Scientist: How does an antibody hold a surface where leucines and methionine lie among long, charged side chains and exposed backbone? That is the problem posed by this site on the 14 kDa subunit of replication protein A from land plants.

The target sequence is: MDTSNPAPFVNAELLKRYPGRRVRCVLKVVRAEGNSSLSGLTSDGLHISVKQVPSVASLSQFVEVIGVVDSDRSLRAEICTNFGDTFGMLMLQSQRLR

The starting antibody Fv is: VH: QVQLQESGPGLVKPSETLSLTCTVSGFSLSKYAIHWVRQAPGKGLEWLGVIDYLAFSLYNTPFTSRLTISVDTSKNQFSLKLSSVTAADTAVYYCARFYNGYFDHWGQGTLVTVSS VL: EIVLTQSPDFQSVTPKEKVTITCRASQSDVYSLHWYQQKPDQSPKLLIKHASTLESGIPSRFSGSGSGTDFTLTINSLEAEDAATYYCQQWDFVTITFGQGTKLEIK

Computed backbone of the complex, before any changes:
């Protein structure tokens, strides 16, 4: 893993600009799709699919996903970090991409 | 030029299904979600739900059992079906383009009256 | 569900006066708040996005402020064409809710 170049912060619209690349994304978890996949919304109001999540049941409403872009609207997760329910909203408000 | 246009029957009988279409043009469907919002005569705005071009959808809780929103990207069309309607469903129905938390473009709206 | 309560419900105002409309959220987990103007038989029109950013083409006499649970729309020096109903709208990453509306009349 190359830690000298931090993964760019993206929303759902920007995923298509980073095919096969590692990105960082904060999202609200909306729907579980089994124990290893989820659907989430980013700050632009668009949906992404996150795959290979170690345990969807252990995630808070807001999570940061560091992962590899799999398609225009999907990521394969490498690291998921819980931001809780309130703190995650405050983080998104302070880090608006637009 | 961004355009959204609602269409459908103006009159629906109680217990039947209300069906509407929103035809859009002038923007990429991959960049914006489309929402449905309604307004009963003399009342405020009520959010119904959202869909994107990949058919990911969310519905407002009171409508989850009756509402279906769908998309046909080959026709630039979004559709709404509301089953088992009553007089309380009489409203102007809008489709609106969603961007970063707000609605920047609205259709002109279409009035649907539920009457026996 | 986040409830937005606007104040006042109705106000009759004289041209050139300053008008203040408030919107209070029942919870502080609003991500974004926006303001719309709606004239009779018309679709809503976006005025203010993200509490304080004026939409392109909207006159500068309109402004917005606030954060958390308390938000304000201000019309500085009201004009006759500003007679309309005004709505606040929030998004919390899942749902949309609108305030009940504030109707302004000229007189």
């Amino acid at each position: 893993m190359d830690t000298s170049n931090p993964a760019p912060f993206v929303n759902a619209e920007l995923l298509k600009r980073y095919p096969g690349r590692r990105v960082r994304c904060v999202l609200k978890v909306v729907r579980a799709e089994g124990n290893s996949s989820l659907s989430g919304l980013t700050s632009d109001g668009l949906h992404i699919s996150v795959k290979q999540v170690p345990s969807v049941a252990s995630l808070s409403q807001f999570v940061e996903v560091i992962g590899v872009v799999d398609s225009d609207r999907s990521l394969r997760a490498e690291i998921c970090t819980n931001f809780g329910d309130t703190f995650g909203m405050l983080m998104l408000q302070s880090q608006r991409l637009r | 030029q961004v355009q959204l246009q609602e269409s459908g029957p103006g009159l629906v009988k109680p217990s039947e299904t209300l069906s509407l279409t929103c035809t859009v043009s002038g923007f990429s469907l991959s960049k914006y979600a489309i929402h449905w919002v309604r307004q009963a005569p003399g009342k405020g705005l009520e959010w119904l739900g959202v869909i994107d071009y990949l058919a990911f959808s969310l519905y407002n809780t009171p409508f989850t059992s009756r509402l279906t929103i769908s998309v046909d990207t080959s026709k630039n069309q979004f559709s709404l079906k509301l089953s088992s309607v009553t007089a309380a469903d009489t409203a102007v129905y809008y489709c609106a383009r969603f961007y970063n938390g707000y609605f920047d473009h609205w259709g002109q709206g279409t009035l649907v009256t539920v009457s026996s | 569900e986040i409830v937005l309560t606007q104040s006042p419900d109705f106000q009759s105002v004289t041209p050139k006066e300053k008008v203040t409309i408030t919107c209070r959220a029942s919870q502080s987990d609003v991500y974004s708040l926006h303001w719309y103007q709606q004239k009779p038989d018309q679709s809503p029109k976006l005025l203010i996005k993200h509490a304080s950013t004026l939409e392109s083409g909207i006159p500068s006499r309109f402004s917005g402020s606030g954060s958390g649970t308390d938000f304000t729309l201000t019309i500085n020096s009201l004009e006759a064409e500003d007679a309309a109903t005004y709505y606040c709208q929030q998004w919390d990453f899942v749902t949309i809710t609108f305030g009940q509306g504030t109707k302004l009349e000229i007189k």

Colleague: It has to cover nonpolar patches while leaving polar groups with partners. Every structure and change in binding here is predicted, not measured. Numbering is sequential along each chain, with HC and LC marking the antibody's heavy and light chains; residues without a chain label are the target's.

Scientist: The backbone of LC V30 hydrogen-bonds to Q93. How would LC V30G change engagement with the target?

Colleague: It greatly weakens predicted engagement, and no reliable pose emerges. Glycine can make the same backbone bond, so the likely cost is a floppier loop. The starting design remains the baseline.

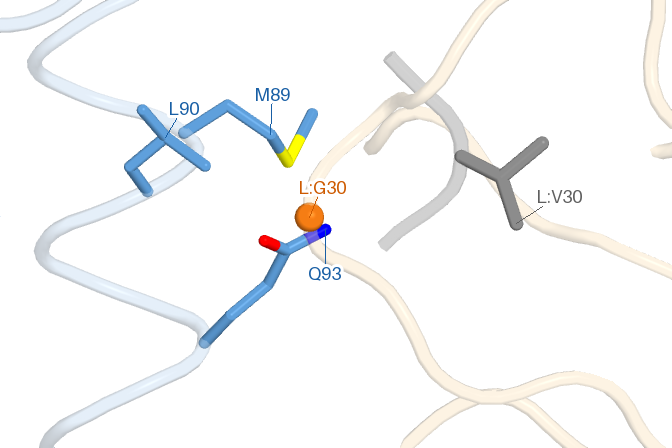
LC V30G overlaid on the earlier pose near M89, L90 and Q93, with the old side chain gray, the new orange and target residues blue. Dashes in these pictures mark polar contacts in a single prediction; only those that persist from model to model count as bonds in the text.

Scientist: HC Y99 has no consistent target contact. Would HC Y99P hurt the binder's grip?

Colleague: Yes, it is predicted to weaken binding severely, leaving the complex uncertain. Proline restricts the backbone and removes an amide hydrogen, which may distort CDR-H3 and displace the contacting residues on either side.

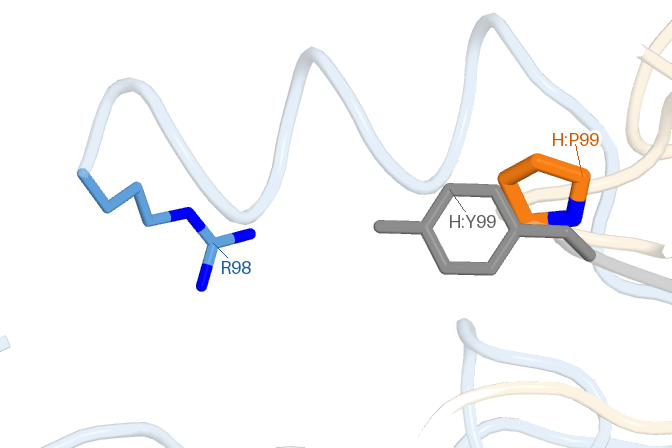
HC Y99P, shown with R98.

Scientist: HC L58 grazes the target's R31 and L41. What is the impact of HC L58D on binding strength?

Colleague: Predicted strength decreases sharply, with no dependable pose. Aspartate might seem a partner for arginine, but shielding its charge from water beside leucine probably costs too much.

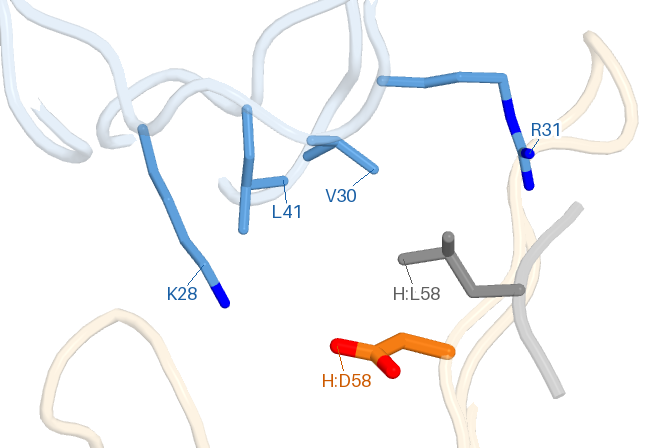
HC L58D near the target's K28, V30, R31 and L41.

Scientist: LC Y31 rests against S43, M89, L92, Q93 and R96, with a backbone hydrogen bond to R96. How would LC Y31F change engagement?

Colleague: It leaves predicted engagement about unchanged, so the baseline stays. Phenylalanine keeps the L92 contact and bonds through its backbone to Q93, while LC V30 loses that bond. Extra packing elsewhere on L27 and L41 may compensate for its smaller footprint.

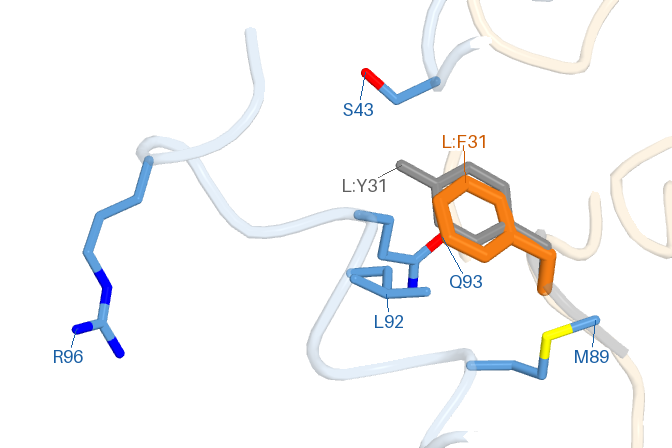
LC Y31F among S43, M89, L92, Q93 and R96.

Scientist: HC F98 lies against G45, HC Y99 has no regular partner, and LC F93 touches K28, L41, T42, S43, M89 and L92. Would HC F98Q, HC Y99Q and LC F93M together hurt the grip?

Colleague: No, they are predicted to improve it, and this design becomes the baseline. HC Q98 hydrogen-bonds to the G45 backbone, HC Q99 brushes R98, and LC M93 keeps only K28 and L41. Among other shifts, LC Y31 gains a bond to the L92 backbone. Glutamine plausibly suits exposed loop backbone, but no single mutation can take the credit.

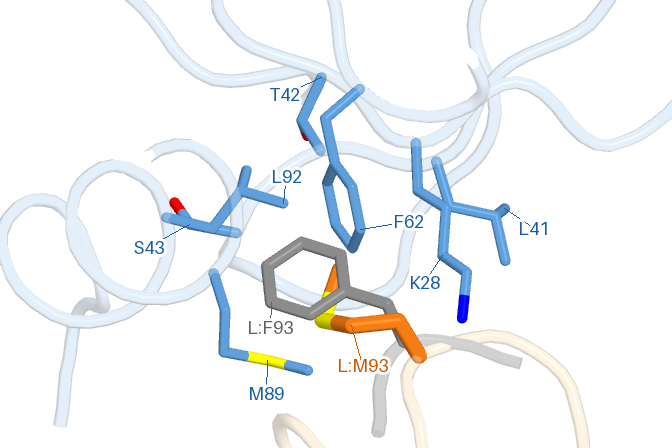
LC F93M with surrounding target residues, including K28, L41 and L92.

Scientist: HC Y32 skims L46, HC D52 forms a salt bridge with R73, and LC Y31 lies along the helix bearing L92. What do HC Y32I, HC D52K and LC Y31F do to binding strength?

Colleague: Computed strength decreases greatly, and the binder cannot be placed reliably. Turning a salt bridge into facing positive charges is one suspect, though either tyrosine replacement could contribute.

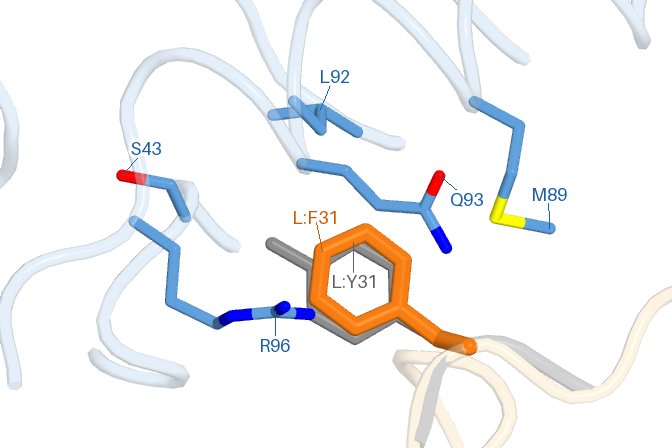
LC Y31F overlaid on the earlier pose near M89, L92, Q93 and R96.

Scientist: HC S30 bonds through its backbone to R73, HC Y32 borders L46, and LC M93 meets K28 and L41. How would HC S30D, HC Y32F and LC M93Q change engagement?

Colleague: They weaken modelled engagement drastically, leaving no trustworthy contacts. A polar amide may fit poorly against L41, but its effect cannot be separated from the others.

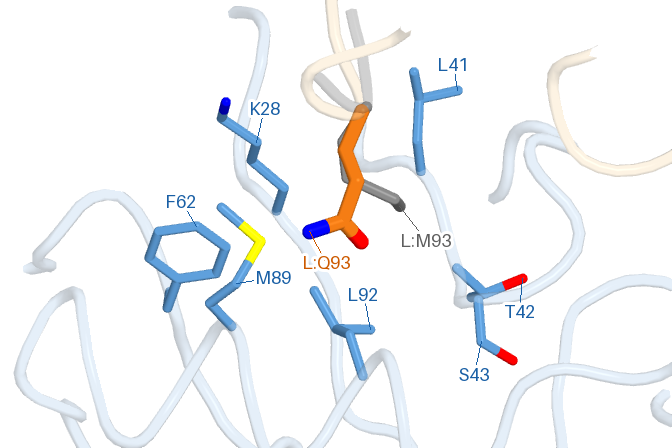
LC M93Q overlaid on the earlier pose near K28, L41 and L92.

Scientist: With LC M93 against K28 and L41, would reverting it through LC M93F hurt the grip?

Colleague: No, the predicted grip improves, giving a new baseline. The ring reaches L92 as well, probably spanning strand and helix better than methionine, although LC D92 and LC V94 loosen their hold on K28. This also points to the paired HC glutamines as the source of the earlier gain.

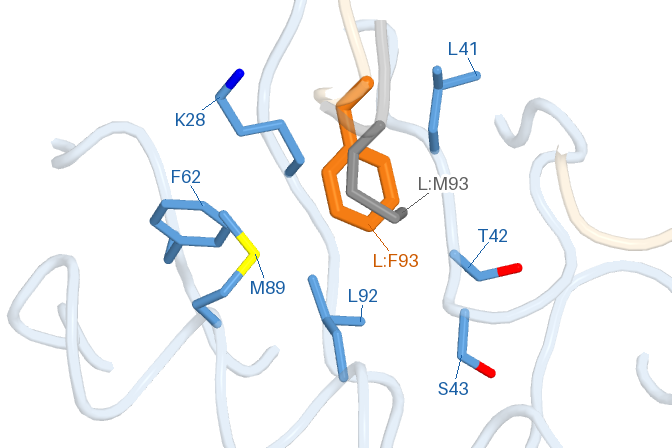
LC M93F with nearby target residues, including K28, L41 and L92.

Scientist: LC V94 now only brushes K28. What is the impact of LC V94T?

Colleague: Predicted binding strength increases, and the mutation joins the baseline. Threonine lightly touches the target's K28 and V30, which hardly explains the gain. A similarly shaped but more polar side chain may suit the interface's edge.

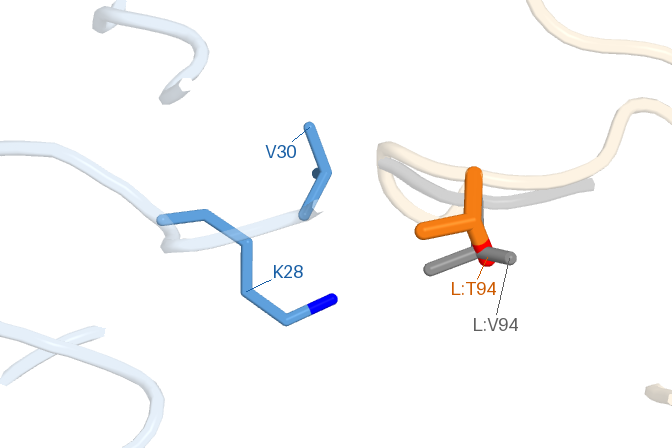
LC V94T beside the target's K28 and V30.

Scientist: HC Y32 grazes L46, HC Y53 leans on R73, and HC Q98 bonds to the G45 backbone. How would HC Y32A, HC Y53F and HC Q98Y change engagement?

Colleague: They greatly weaken computed engagement. HC A32 skims L46 and R73, HC F53 stays against R73, and HC Y98 touches G45 without the hydrogen bond. LC H50 also loses its packing against R96. The missing bond or a cavity left by alanine could be responsible.

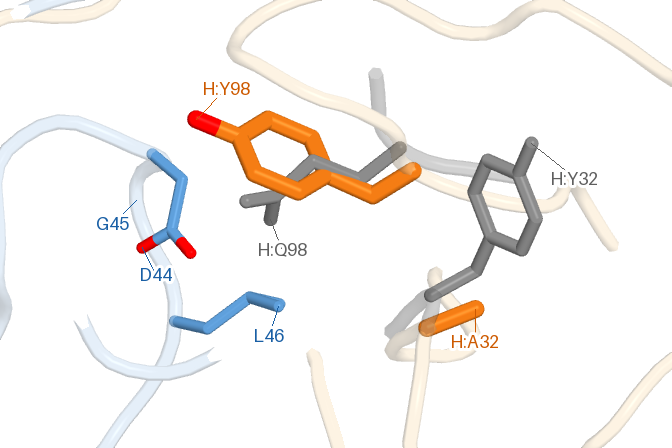
HC Q98Y and HC Y32A near D44, G45 and L46.

Scientist: LC Y31 now hydrogen-bonds to the backbones of S43 and L92 while contacting M89, L92, Q93 and R96. Would LC Y31R hurt the grip?

Colleague: Yes, binding is expected to be much weaker, with no convincing pose. Arginine lacks the ring shared by tyrosine and phenylalanine, and its charge may repel R96.

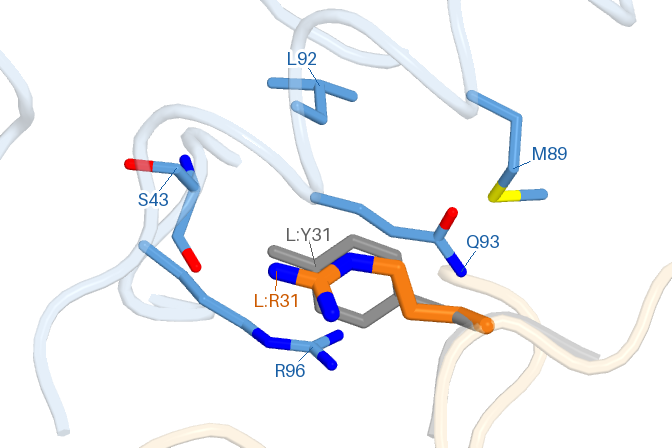
LC Y31R overlaid on the earlier pose near S43, L92 and R96.

Scientist: LC D29 only just reaches M89. What does LC D29M do to binding strength?

Colleague: Predicted strength decreases steeply. The methionine finds no lasting partner, and HC Q98 and LC Y31 lose their bonds to target backbone, despite new contacts elsewhere. Aspartate may help set the loop's shape and thus the binder's seating.

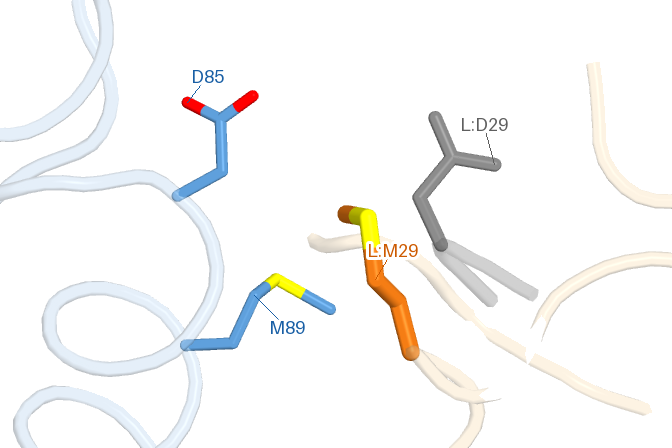
LC D29M near D85 and M89.

Scientist: HC Q98 bonds to G45, while LC D29 and LC V30 brush M89 and Q93, respectively. How would HC Q98F, LC D29V and LC V30I change engagement?

Colleague: They weaken predicted engagement. HC F98 lies against D44 and G45, LC V29 grazes F87, and LC I30 meets F62 and F87. However, the bonds to the G45, S43 and L92 backbones disappear, and the added nonpolar contact apparently does not repay that loss.

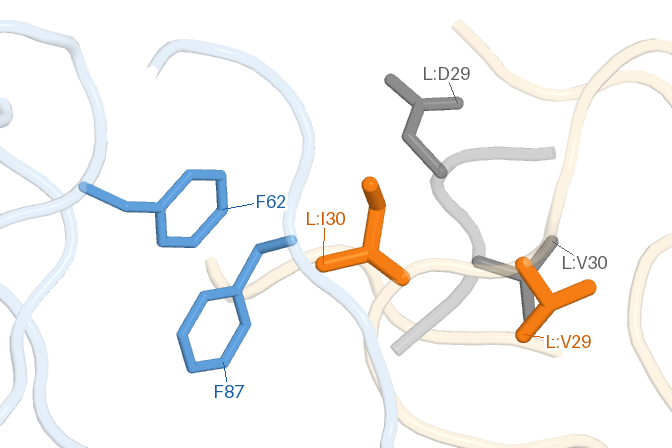
LC V30I and LC D29V near F62 and F87, with the old binder overlaid on the new pose.

Scientist: HC Q98 and HC N100 bond to the backbones of G45 and L97, respectively, and HC Y102 skims R98. Would HC Q98I, HC N100Y and HC Y102E hurt the grip?

Colleague: Yes, modelled binding is far weaker, and the arrangement is unresolved. Removing both hydrogen-bonding amides is a plausible cause, though the added charge may also matter.

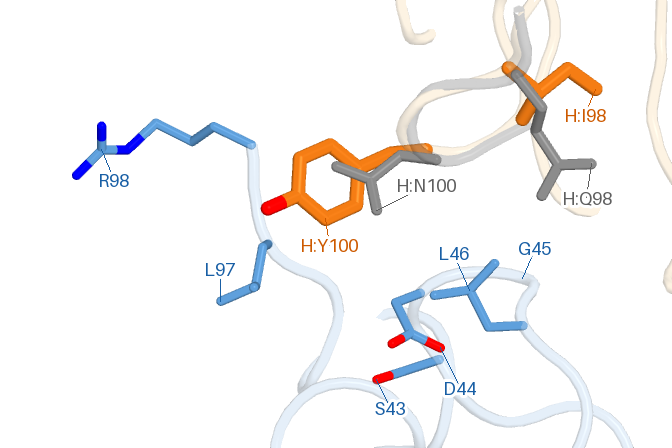
HC N100Y and HC Q98I overlaid on the earlier pose near D44, G45, L97 and R98.

Scientist: HC Y32 makes only glancing contact with L46. What is the impact of HC Y32I alone?

Colleague: Predicted binding strength decreases sharply, without a clear pose. So small a contact does not explain that; the tyrosine may instead support the antibody's own loops. This mutation could also have sufficed to undermine the earlier design containing HC D52K.

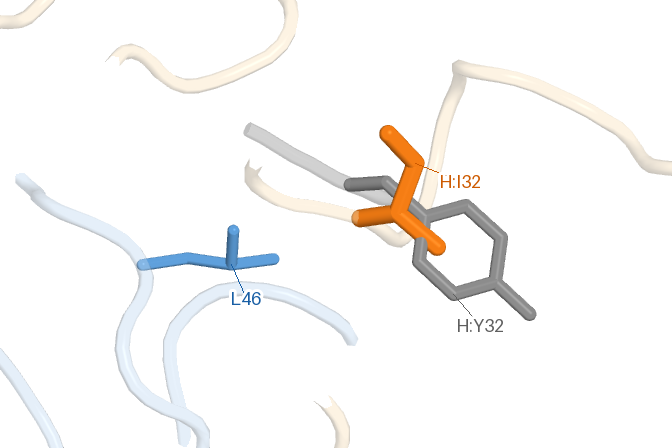
HC Y32I beside L46.

Scientist: LC Y31 links the S43 and L92 backbones. How would LC Y31W change engagement?

Colleague: It greatly weakens predicted engagement. Tryptophan still contacts M89, L92, Q93 and R96, but the position's hydrogen bonds vanish. Since phenylalanine is tolerated in the starting design, excess bulk may matter alongside the missing hydroxyl.

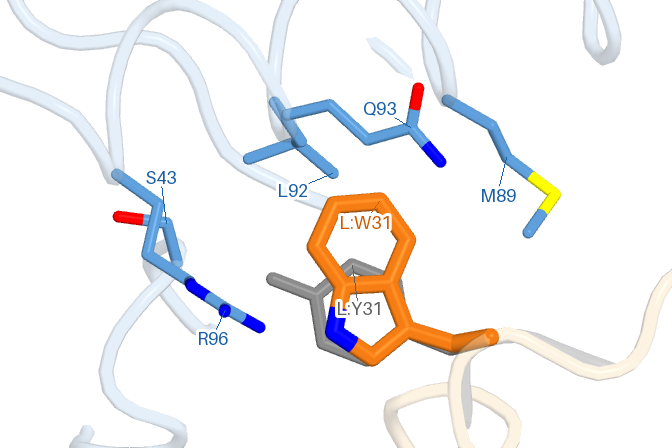
LC Y31W among S43, M89, L92, Q93 and R96.

Scientist: HC F56 covers the target's R31, S39 and H47, LC Y31 bridges S43 and the helix, and LC H50 rests on R96. Would HC F56N, LC Y31L and LC H50Y hurt the grip?

Colleague: Yes, they are predicted to weaken it severely, and no credible complex forms in the model. Losing aromatic packing on two separate patches is a likely reason, though the individual effects are unknown.

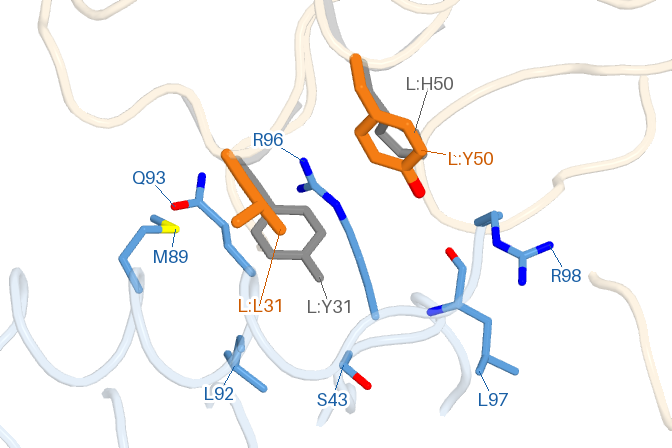
LC Y31L and LC H50Y overlaid on the earlier pose near S43, L92 and R96.

Scientist: And what does HC F56E do to binding strength, replacing the ring against the target's R31, S39 and H47?

Colleague: Computed strength decreases greatly, with no settled pose. Despite the nearby arginine, these strands seem to favor a broad, flat partner over a negative charge.

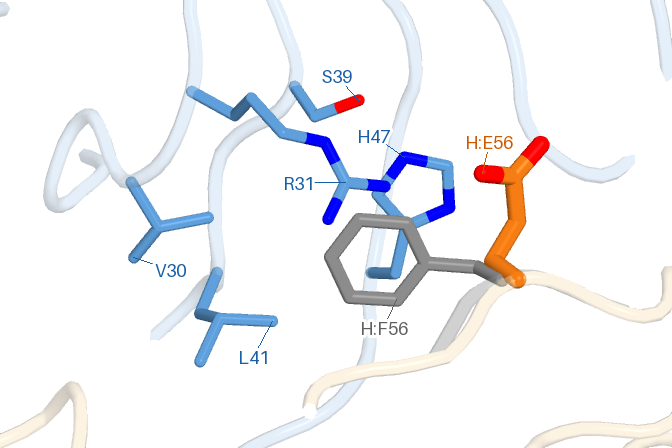
HC F56E overlaid on the earlier pose near the target's R31, S39 and H47.

Scientist: Which design comes out best overall?

Colleague: The baseline carrying HC F98Q, HC Y99Q and LC V94T. Its predicted binding is far better than the starting design's, with moderate confidence in the modelled interface.

Its sequence is: VH: QVQLQESGPGLVKPSETLSLTCTVSGFSLSKYAIHWVRQAPGKGLEWLGVIDYLAFSLYNTPFTSRLTISVDTSKNQFSLKLSSVTAADTAVYYCARQQNGYFDHWGQGTLVTVSS VL: EIVLTQSPDFQSVTPKEKVTITCRASQSDVYSLHWYQQKPDQSPKLLIKHASTLESGIPSRFSGSGSGTDFTLTINSLEAEDAATYYCQQWDFTTITFGQGTKLEIK

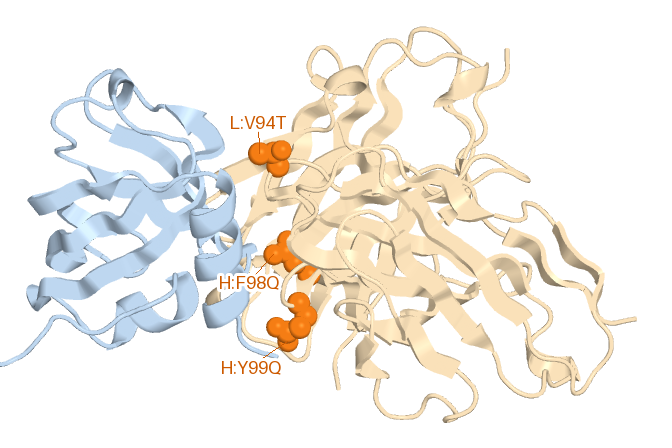
The whole final complex, with the target pale blue, the binder pale orange and side chains that differ from the start as orange spheres.

Scientist: So what does this target want from a binder?

Colleague: The predictions favor aromatic rings on three patches: HC F56 over the target's R31, S39 and H47; LC F93 across K28, L41 and L92; and LC Y31 between S43 and the helix. Around them, they favor polar side chains, with HC Q98 and HC N100 bonding to exposed backbone and LC T94 at the edge. The benefit of HC Q98 is seen only together with HC Q99.

They also favor keeping HC Y32, HC L58, LC D29 and LC V30, whose light contacts understate their apparent importance. They disfavor acids at HC 56 and HC 58, arginine or tryptophan at LC 31, glycine at LC 30, proline at HC 99, and trading hydrogen bonds to the target's backbone for more nonpolar bulk.